Mutating a minibinder against the mRNA interferase RelE/StbE

The target was the mRNA interferase RelE/StbE from Thermococcus.

Target sequence: MSSGGSWVYKLLFHREVLKDMKKIPPETQLRIKQVLQTLKIAPESIHKKPLKGYDDLFSVRVGDYRIIIEPNHEENIIFVWMISHRGKVYERLKRRKGE

Starting binder: QEEEIVKRFISLLKRLSISTQEKILAVFKADGKNADLALFDILLDASEDDEDDEDEDEYHDLLTPFQKILQQPEKAFKKVRDYLKILVEAKKKQ

Here is the predicted structure of the unmutated complex.
Amino acid sequence: MSSGGSWVYKLLFHREVLKDMKKIPPETQLRIKQVLQTLKIAPESIHKKPLKGYDDLFSVRVGDYRIIIEPNHEENIIFVWMISHRGKVYERLKRRKGE
Amino acid sequence: QEEEIVKRFISLLKRLSISTQEKILAVFKADGKNADLALFDILLDASEDDEDDEDEDEYHDLLTPFQKILQQPEKAFKKVRDYLKILVEAKKKQ
């Protein structure tokens, strides 16, 4: 209830993130969904590593996989750019951002 | 604009199984706070089929229409919910 100072982020996903997820083992998919849920409710509890070469992007670790996000605190939105194996992040991200 | 976004969403909804439609309806009936992730999860299950279709451009972008609906005013959300109720009821009679 109440006049709420509590902020909940909304998630937006790059159109290819469904495809990213389908290639990930089901057990890891479940863990990723749990992390995404936590990002919405308690983002400060999730360690976010700045992504080298990108000012607004962060990497969130889930096992051997990385969730690449772009938080927008002004609009309370977290844009999920990709979910990828740790060794393929930079290569795939360049293509997805149109480089 | 809003009307076209709703049209695209409805076209997508018609192609989904009744099971998927019922899951989506349940999301629209809830208070909507976690609709983004809930719909993502539903679409993930629904799009698990043959991803190597030759016509990937037309059928693989399930997210964009759904996310556009979530960004619309509450009025658009309610219109979609009402339509989905009708759609699910009609299919249950088959």
């Amino acid at each position: 209830m109440s006049s709420g100072g509590s902020w909940v982020y909304k998630l937006l996903f790059h159109r290819e993130v469904l495809k990213d997820m389908k290639k990930i083992p089901p057990e890891t998919q479940l863990r990723i969904k749990q992390v995404l849920q936590t990002l919405k409710i308690a983002p400060e509890s999730i360690h976010k590593k700045p992504l080298k070469g990108y000012d607004d992007l962060f990497s969130v670790r889930v096992g051997d996989y990385r969730i690449i996000i772009e938080p927008n605190h002004e609009e309370n939105i977290i844009f999920v750019w990709m979910i990828s194996h740790r060794g393929k992040v930079y290569e795939r991200l360049k293509r997805r951002k149109g480089e | 604009q809003e009307e076209e976004i709703v049209k695209r969403f409805i076209s997508l909804l018609k192609r989904l199984s009744i099971s998927t439609q019922e899951k989506i309806l349940a999301v629209f009936k809830a208070d909507g706070k976690n609709a983004d992730l809930a719909l993502f999860d539903i679409l993930l299950d629904a799009s698990e089929d043959d991803e190597d279709d030759e016509d990937e451009d037309e059928y693989h972008d399930l997210l964009t229409p759904f996310q556009k609906i979530l960004q619309q005013p509450e009025k658009a959300f309610k219109k979609v919910r009402d339509y989905l109720k009708i759609l699910v009821e009609a299919k249950k009679k088959q």

All structures and binding effects described here are computed predictions rather than experimental measurements.

Trial 1 put p.Asp36Ser + p.Leu37Ala + p.Asp41Asn into the starting binder and was predicted to destabilize the complex greatly. The binder's Asp36 had made a salt bridge with target Lys40 and a hydrogen bond to the backbone of target Leu11. Leu37 had rested against the target's Leu36 and Gln37, and Asp41 had paired with its Lys33. The mutant could not be placed reliably, plausibly because charge pairing and hydrophobic contact were removed together. The starting design remained the running best.

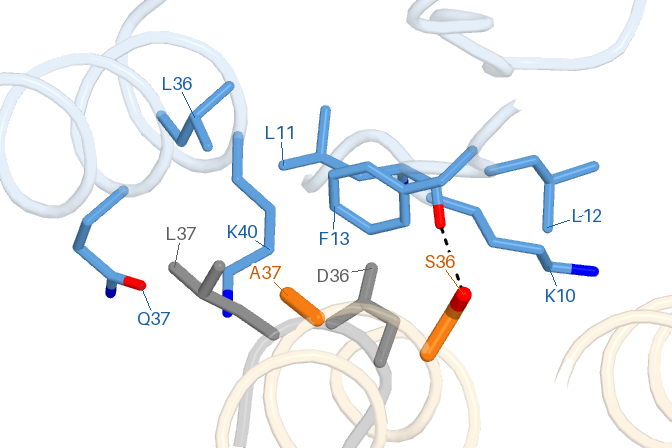
Binder mutations p.Asp36Ser and p.Leu37Ala near target Leu11, Leu36, Gln37 and Lys40, with old side chains gray, new ones orange and target residues blue. Dashes in these pictures mark polar contacts in a single prediction; only those that persist from model to model count as bonds in the text.

Trial 2, p.Asn34Pro + p.Phe40Met + p.Gln67Ala, gave a large predicted loss. Originally the binder's Asn34 hydrogen-bonded to target Gln37, Phe40 covered a hydrophobic patch of target Phe13, Val17, Leu18 and Met21, and Gln67 bonded to the backbone of target Phe13. No trustworthy binding mode emerged. Methionine lacks the flat, rigid ring and alanine has no polar side chain, so either could have contributed, as could the proline.

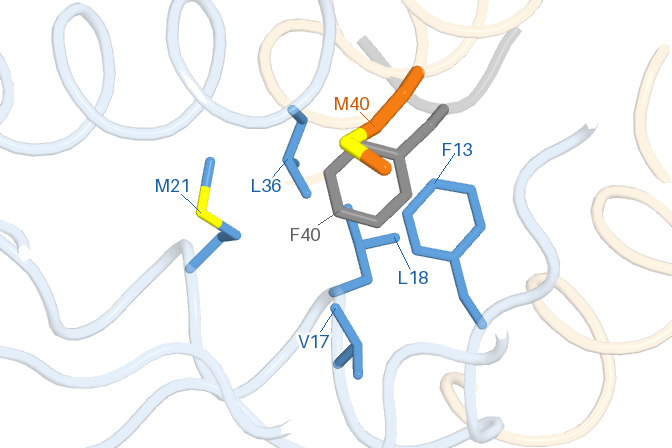
p.Phe40Met beside target Phe13, Val17, Leu18 and Met21.

With p.Glu48Ser + p.Asp61Asn + p.Lys85Gln, trial 3 ranked about level with the running best, and was not kept. Binder position 48 only grazed target Lys22 with either residue, and position 85 stayed out of the interface. Asn61 lost the contact Asp61 had with target Arg15, while the backbone of binder Lys33 gained a hydrogen bond to target Lys40. These small changes may have offset each other.

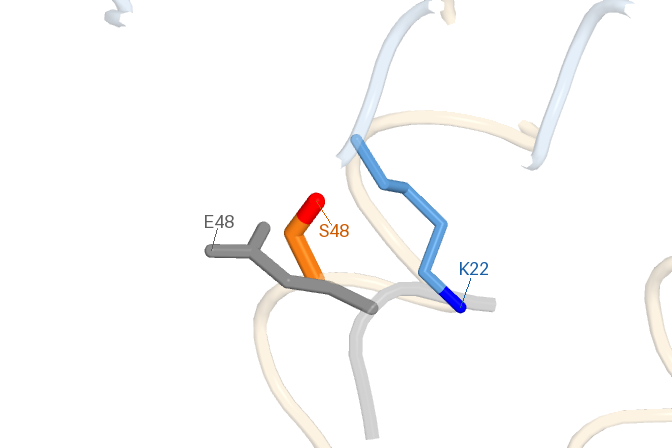
p.Glu48Ser next to target Lys22.

In trial 4, p.Phe40Trp + p.Leu44Trp + p.Glu56Gln was expected to reduce affinity sharply. The binder's Phe40 and Leu44, a helical turn apart, had shared target Leu18 and Met21, with Leu44 also reaching target Lys22. Glu56 had no lasting contact. Two tryptophans may have been too bulky for that shared surface, though the modelled complex was too uncertain to show it.

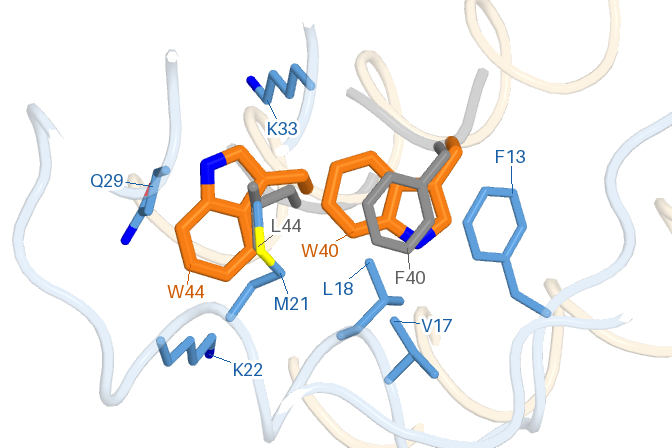
p.Phe40Trp and p.Leu44Trp with target Phe13, Val17, Leu18, Met21 and Lys22.

Trial 5 combined p.Ser47Val + p.His60Glu + p.Gln67Asn and left predicted binding essentially unchanged. The binder's Val47 leaned on target Lys22, which serine had hardly reached. The shorter Asn67 gave up packing on target Phe13 but kept the hydrogen bond to its backbone and the contact with target Leu12. Glu60, however, brought a negative charge close to target Glu16, which may have cancelled any benefit. None of these mutations was carried forward.

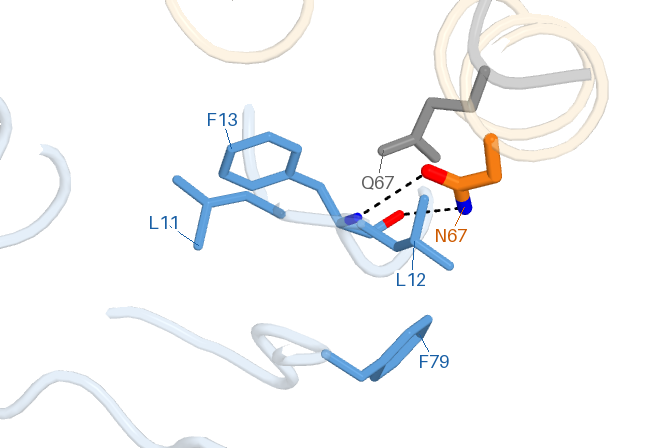
p.Gln67Asn beside target Leu11, Leu12 and Phe13.

For trial 6, p.Leu37Asp + p.Glu48Thr + p.Glu56Lys, the result was a predicted loss. Binder position 37 traded its packing on target Leu36 and Gln37 for a salt bridge with target Lys40, and the neighboring Asp36 stopped packing against that lysine. Positions 48 and 56 had little or no contact before or after. A second acid for the same lysine was probably poor compensation for the leucine's nonpolar surface.

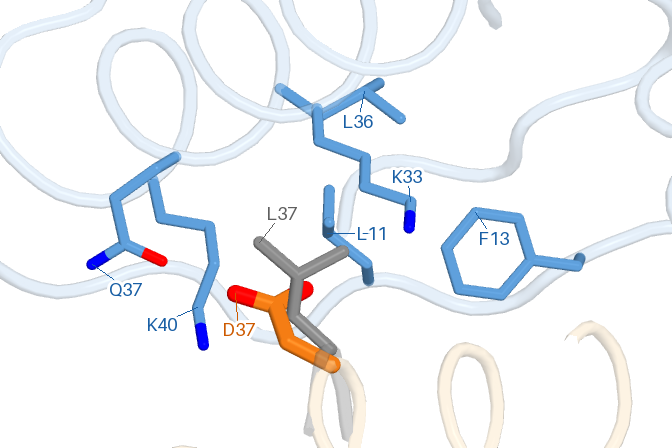
p.Leu37Asp among target Leu36, Gln37 and Lys40.

Trial 7, p.Asn34Asp + p.Leu37Phe + p.Gln71Ile, ranked worse than the running best. The binder's Asp34 swapped the hydrogen bond to target Gln37 for a salt bridge with target Lys40. Phe37 kept the leucine's partners and added target Lys33, while Ile71, like the glutamine, scarcely met target Leu12. The contacts looked richer overall and did not explain the result.

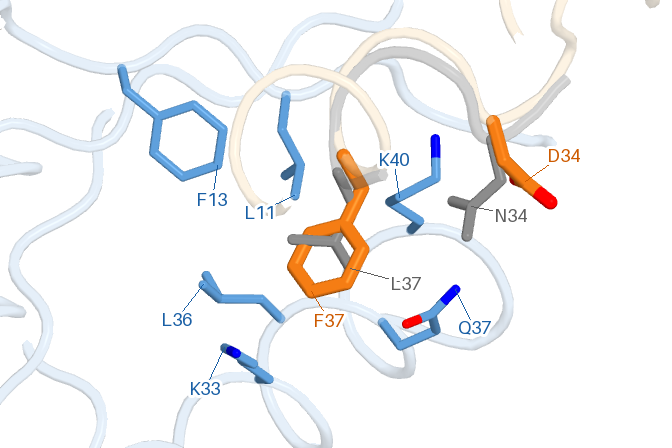
p.Leu37Phe and p.Asn34Asp near target Lys33, Leu36, Gln37 and Lys40.

The mutations of trial 8, p.Phe40Tyr + p.Glu48Asp + p.Gln67Arg, were predicted to diminish binding severely, and no dependable arrangement of the two proteins was found. Tyrosine added a hydroxyl to the binder ring that had lain on the target's hydrophobic patch. Arginine put a long, charged side chain where glutamine had bonded to the backbone of target Phe13. Both seemed likelier causes than shortening the peripheral Glu48.

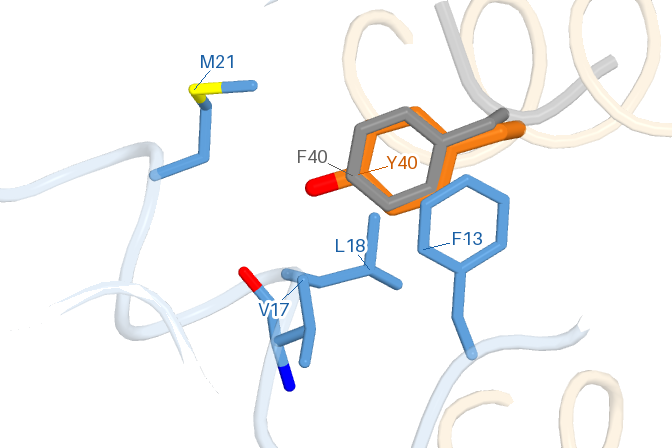
p.Phe40Tyr against target Phe13, Val17, Leu18 and Met21.

Trial 9 used p.Phe40Tyr + p.Ser47Gln + p.Asp61Trp and ranked far worse, again without a credible bound structure. Binder Gln67 was intact this time, which pointed toward the tyrosine. However, a bulky tryptophan had also replaced the aspartate touching target Arg15, and glutamine the small serine near target Lys22, so the cause was not isolated.

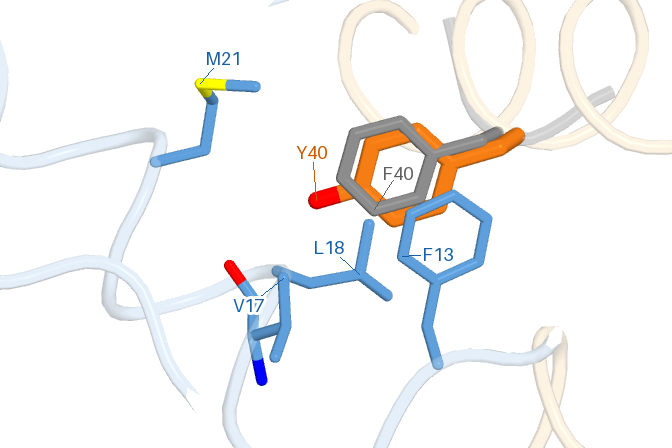
p.Phe40Tyr and the surrounding target residues Phe13, Val17, Leu18 and Met21.

In trial 10, p.Asp36Ser + p.Leu44Met + p.Glu51Asp was expected to reduce affinity. The binder's Ser36 kept the hydrogen bond to the backbone of target Leu11 but lost both packing and charge pairing with target Lys40. Met44 still covered target Leu18 and Met21, and now met target Lys22 through a backbone hydrogen bond instead of packing. Asp51 lost a faint contact with target Lys23. The missing salt bridge was a plausible cause, consistent with trial 1.

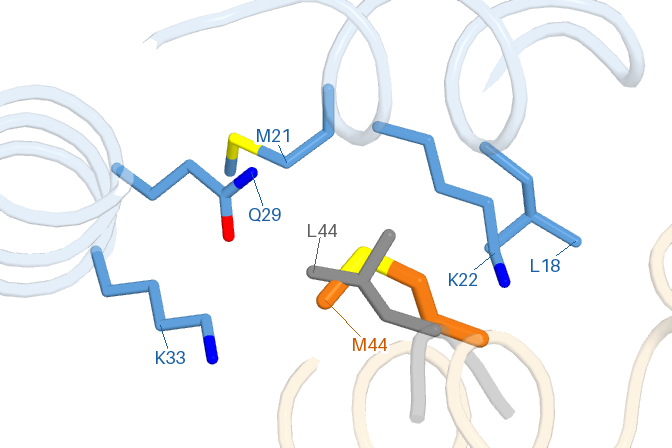
p.Leu44Met by target Leu18, Met21 and Lys22.

A large predicted loss came with trial 11, p.Lys33Tyr + p.Phe40Val + p.Gln67Thr, whose position on the target was left uncertain. Binder Lys33 had only brushed target Lys40, so the other mutations were the stronger suspects. Valine was probably too small to span the patch that Phe40 had covered, and threonine may have been too short to reach the backbone of target Phe13. Both are also beta-branched, which helices tend to disfavor.

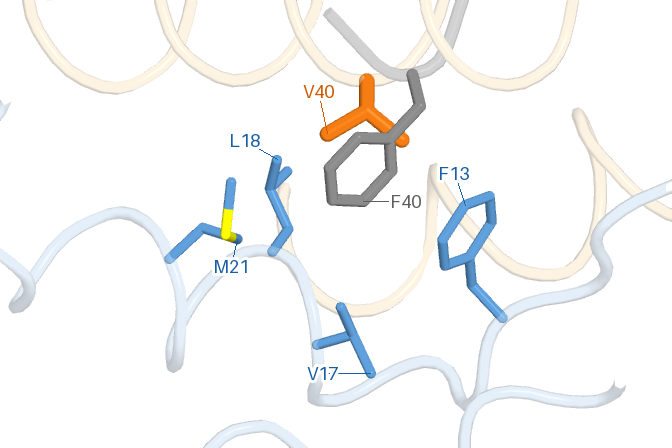
p.Phe40Val facing target Phe13, Val17, Leu18 and Met21.

Trial 12, p.Thr64Glu + p.Gln67Asn + p.Gln71Leu, was predicted to stabilize the complex greatly and became the running best. The binder's Leu71 packed on target Leu12 and Ile77, where glutamine had hardly touched Leu12. Asn67 preserved the hydrogen bond to the backbone of target Phe13, and Glu64 lay near target Arg15, with only marginal contact in this model. Elsewhere, binder Glu48 gained a hydrogen bond to target Gln29 and Glu56 a salt bridge with target Lys22, although Leu63 lost contact with target Leu18.

Leu71's new packing on the target's strands was an appealing explanation, but the three mutations were never separated. Isoleucine had not made that packing in trial 7, so shape or the accompanying mutations apparently mattered as well as hydrophobicity.

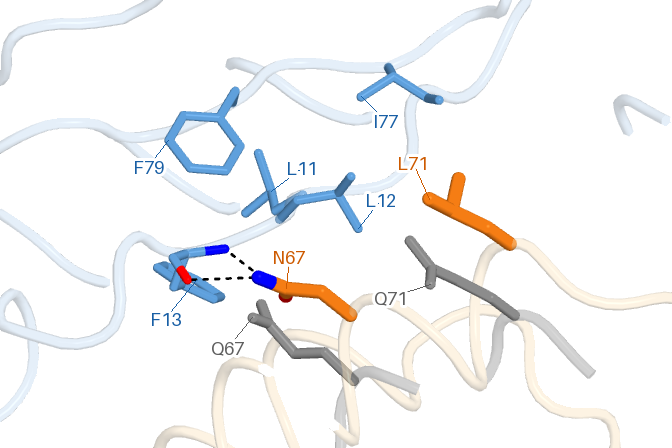
p.Gln67Asn and p.Gln71Leu alongside target Leu12, Phe13 and Ile77.

Built on that design, trial 13 added p.Lys33Ala + p.Leu39Met + p.Pro65Ala and was predicted to boost binding, so all three were carried into the running best. Binder position 33 still barely met target Lys40, and positions 39 and 65 made no steady contact. The effect was presumably indirect: replacing proline may have steadied its helix, and losing a lysine may have eased repulsion from target Lys40. Binder Asp41, His60 and Leu63 gained packing on target Lys33, Arg15 and Phe13, respectively, while Ser47 lost packing on target Lys22 and Leu63 on target Arg15.

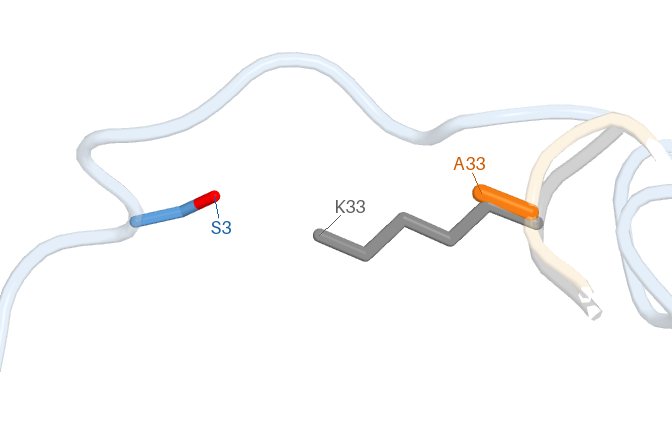
p.Lys33Ala shown with target Ser3.

Trial 14, p.Glu56Tyr + p.Leu63Asp + p.Glu64Asp, ranked far worse than the updated running best. In that design, binder Glu56 and Glu64 formed salt bridges with target Lys22 and Arg15, and Leu63 lay on target Phe13 and Leu18. Tyr56 engaged target Lys19 instead, and the shorter Asp64 no longer held the arginine. Asp63 lost Phe13 and set a charge against Leu18. Broken ion pairs and an acid on a hydrophobic surface could each have been costly.

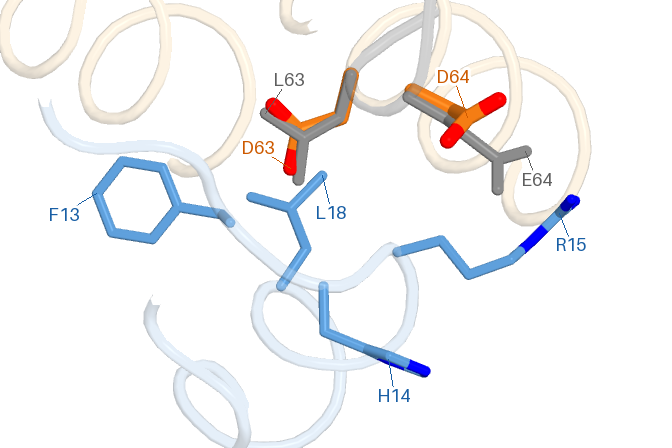
p.Leu63Asp and p.Glu64Asp near target Phe13, Arg15 and Leu18.

In trial 15, p.Phe40Trp + p.Asp41Tyr + p.Asn67Met was predicted to destabilize the complex strongly. The binder's Trp40 covered the usual patch and also reached target Leu36. Tyr41 replaced the salt bridge to target Lys33 with a hydrogen bond to its backbone, and Met67 touched target Leu12 and Phe13 but could not bond to the Phe13 backbone. Binder Leu63 and Leu71 lost target Phe13 and Ile77, respectively, suggesting that the larger side chains had displaced that helix.

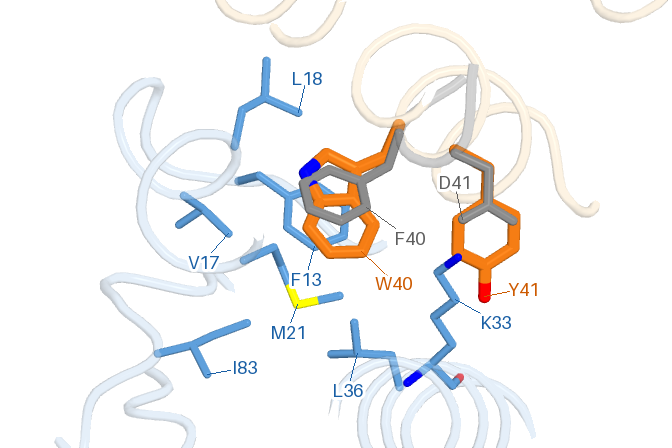
p.Phe40Trp and p.Asp41Tyr with target Phe13, Val17, Leu18, Met21, Lys33 and Leu36.

Predicted affinity hardly moved in trial 16, p.Ser19Asp + p.Ser47Val + p.His60Glu, and the running best stayed. Binder His60 had bonded to the backbone of target Arg15 and packed on target Arg15, Glu16, Leu18 and Lys19. Glu60 kept only the arginine, but formed a salt bridge with it that may have compensated. Val47 exchanged a backbone hydrogen bond to target Lys22 for packing, and binder position 19 remained outside the interface.

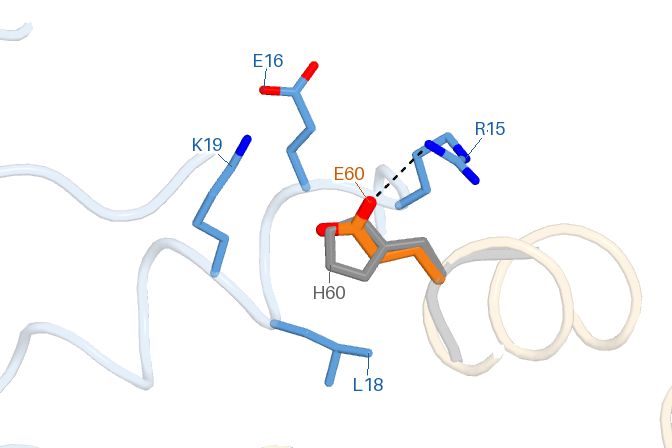
p.His60Glu beside target Arg15, Glu16, Leu18 and Lys19.

Trial 17, p.Ser47Asp + p.Glu48Trp + p.His60Ala, ranked about the same as the running best and was not adopted. The binder's Asp47 lost target Lys22, and Ala60 retained only target Arg15. Trp48 gave up the hydrogen bond to target Gln29 but packed on target Leu18 and Lys22, while binder Asp57 found a salt bridge with target Lys19. This edge of the interface seemed able to trade one set of contacts for another.

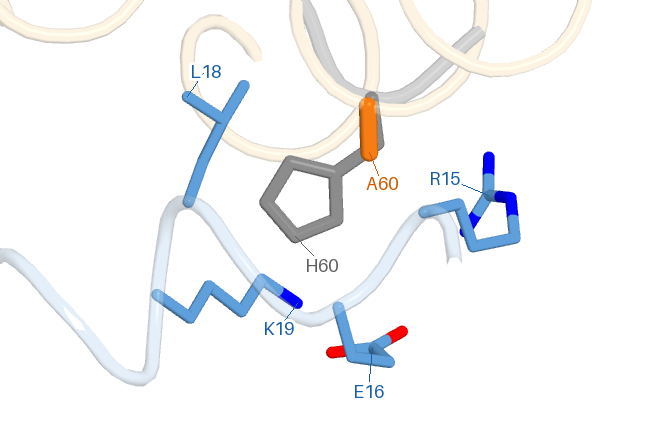
p.His60Ala beside target Arg15, Glu16, Leu18 and Lys19.

Trial 18, p.Asn34Leu + p.Phe40Tyr + p.Asn67Leu, produced a large predicted loss. The binder's Leu34 packed on target Gln37, Lys40 and Ile41, where asparagine had made little contact. Tyr40 kept the hydrophobic patch and added a hydrogen bond to the backbone of target Val17, but Leu67 forfeited the one to target Phe13. Binder Leu43 and His60 also lost packing on target Leu18, and Glu64 on target Arg15. The added contacts apparently could not make up for a disturbed central fit.

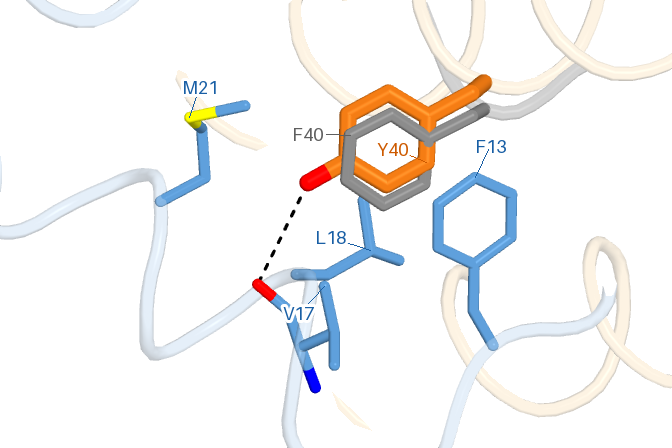
p.Phe40Tyr set against target Phe13, Val17, Leu18 and Met21.

The best design overall came from trial 13 and carried p.Lys33Ala + p.Leu39Met + p.Thr64Glu + p.Pro65Ala + p.Gln67Asn + p.Gln71Leu. It ranked far better than the start, with a confidently predicted interface.

Final binder: QEEEIVKRFISLLKRLSISTQEKILAVFKADGANADLAMFDILLDASEDDEDDEDEDEYHDLLEAFNKILLQPEKAFKKVRDYLKILVEAKKKQ

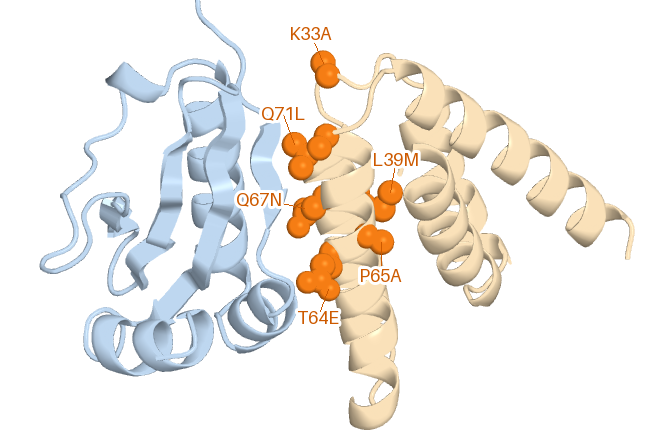
The whole final complex, with the target pale blue, the binder pale orange and side chains that differ from the start as orange spheres.

The predictions favored a binder with a snug hydrophobic center: Phe40 on target Phe13, Val17, Leu18 and Met21, supported by leucines at 37, 43, 44 and 63. Every trial that replaced Phe40 ranked far worse, although each changed other residues too. Along the target's strands, the preferred combination was an amide at binder position 67, bonding to the backbone of target Phe13, and Leu71 on target Leu12 and Ile77. Other residues at 67 were only tried alongside Phe40 mutations, so that preference was less certain.

Around the center, the predictions favored acids facing the target's basic residues, with binder Asp36 at Lys40, Asp41 at Lys33, Glu56 at Lys22 and Glu64 at Arg15. Binder positions 47, 48 and 60 tolerated varied side chains, and alanines at 33 and 65 with methionine at 39 helped as a group. The changes to avoid, by these predictions, were resizing or hydroxylating the ring at 40, putting acids in place of Leu37 or Leu63, and giving up salt bridges or the bond to the Phe13 backbone in exchange for bulk.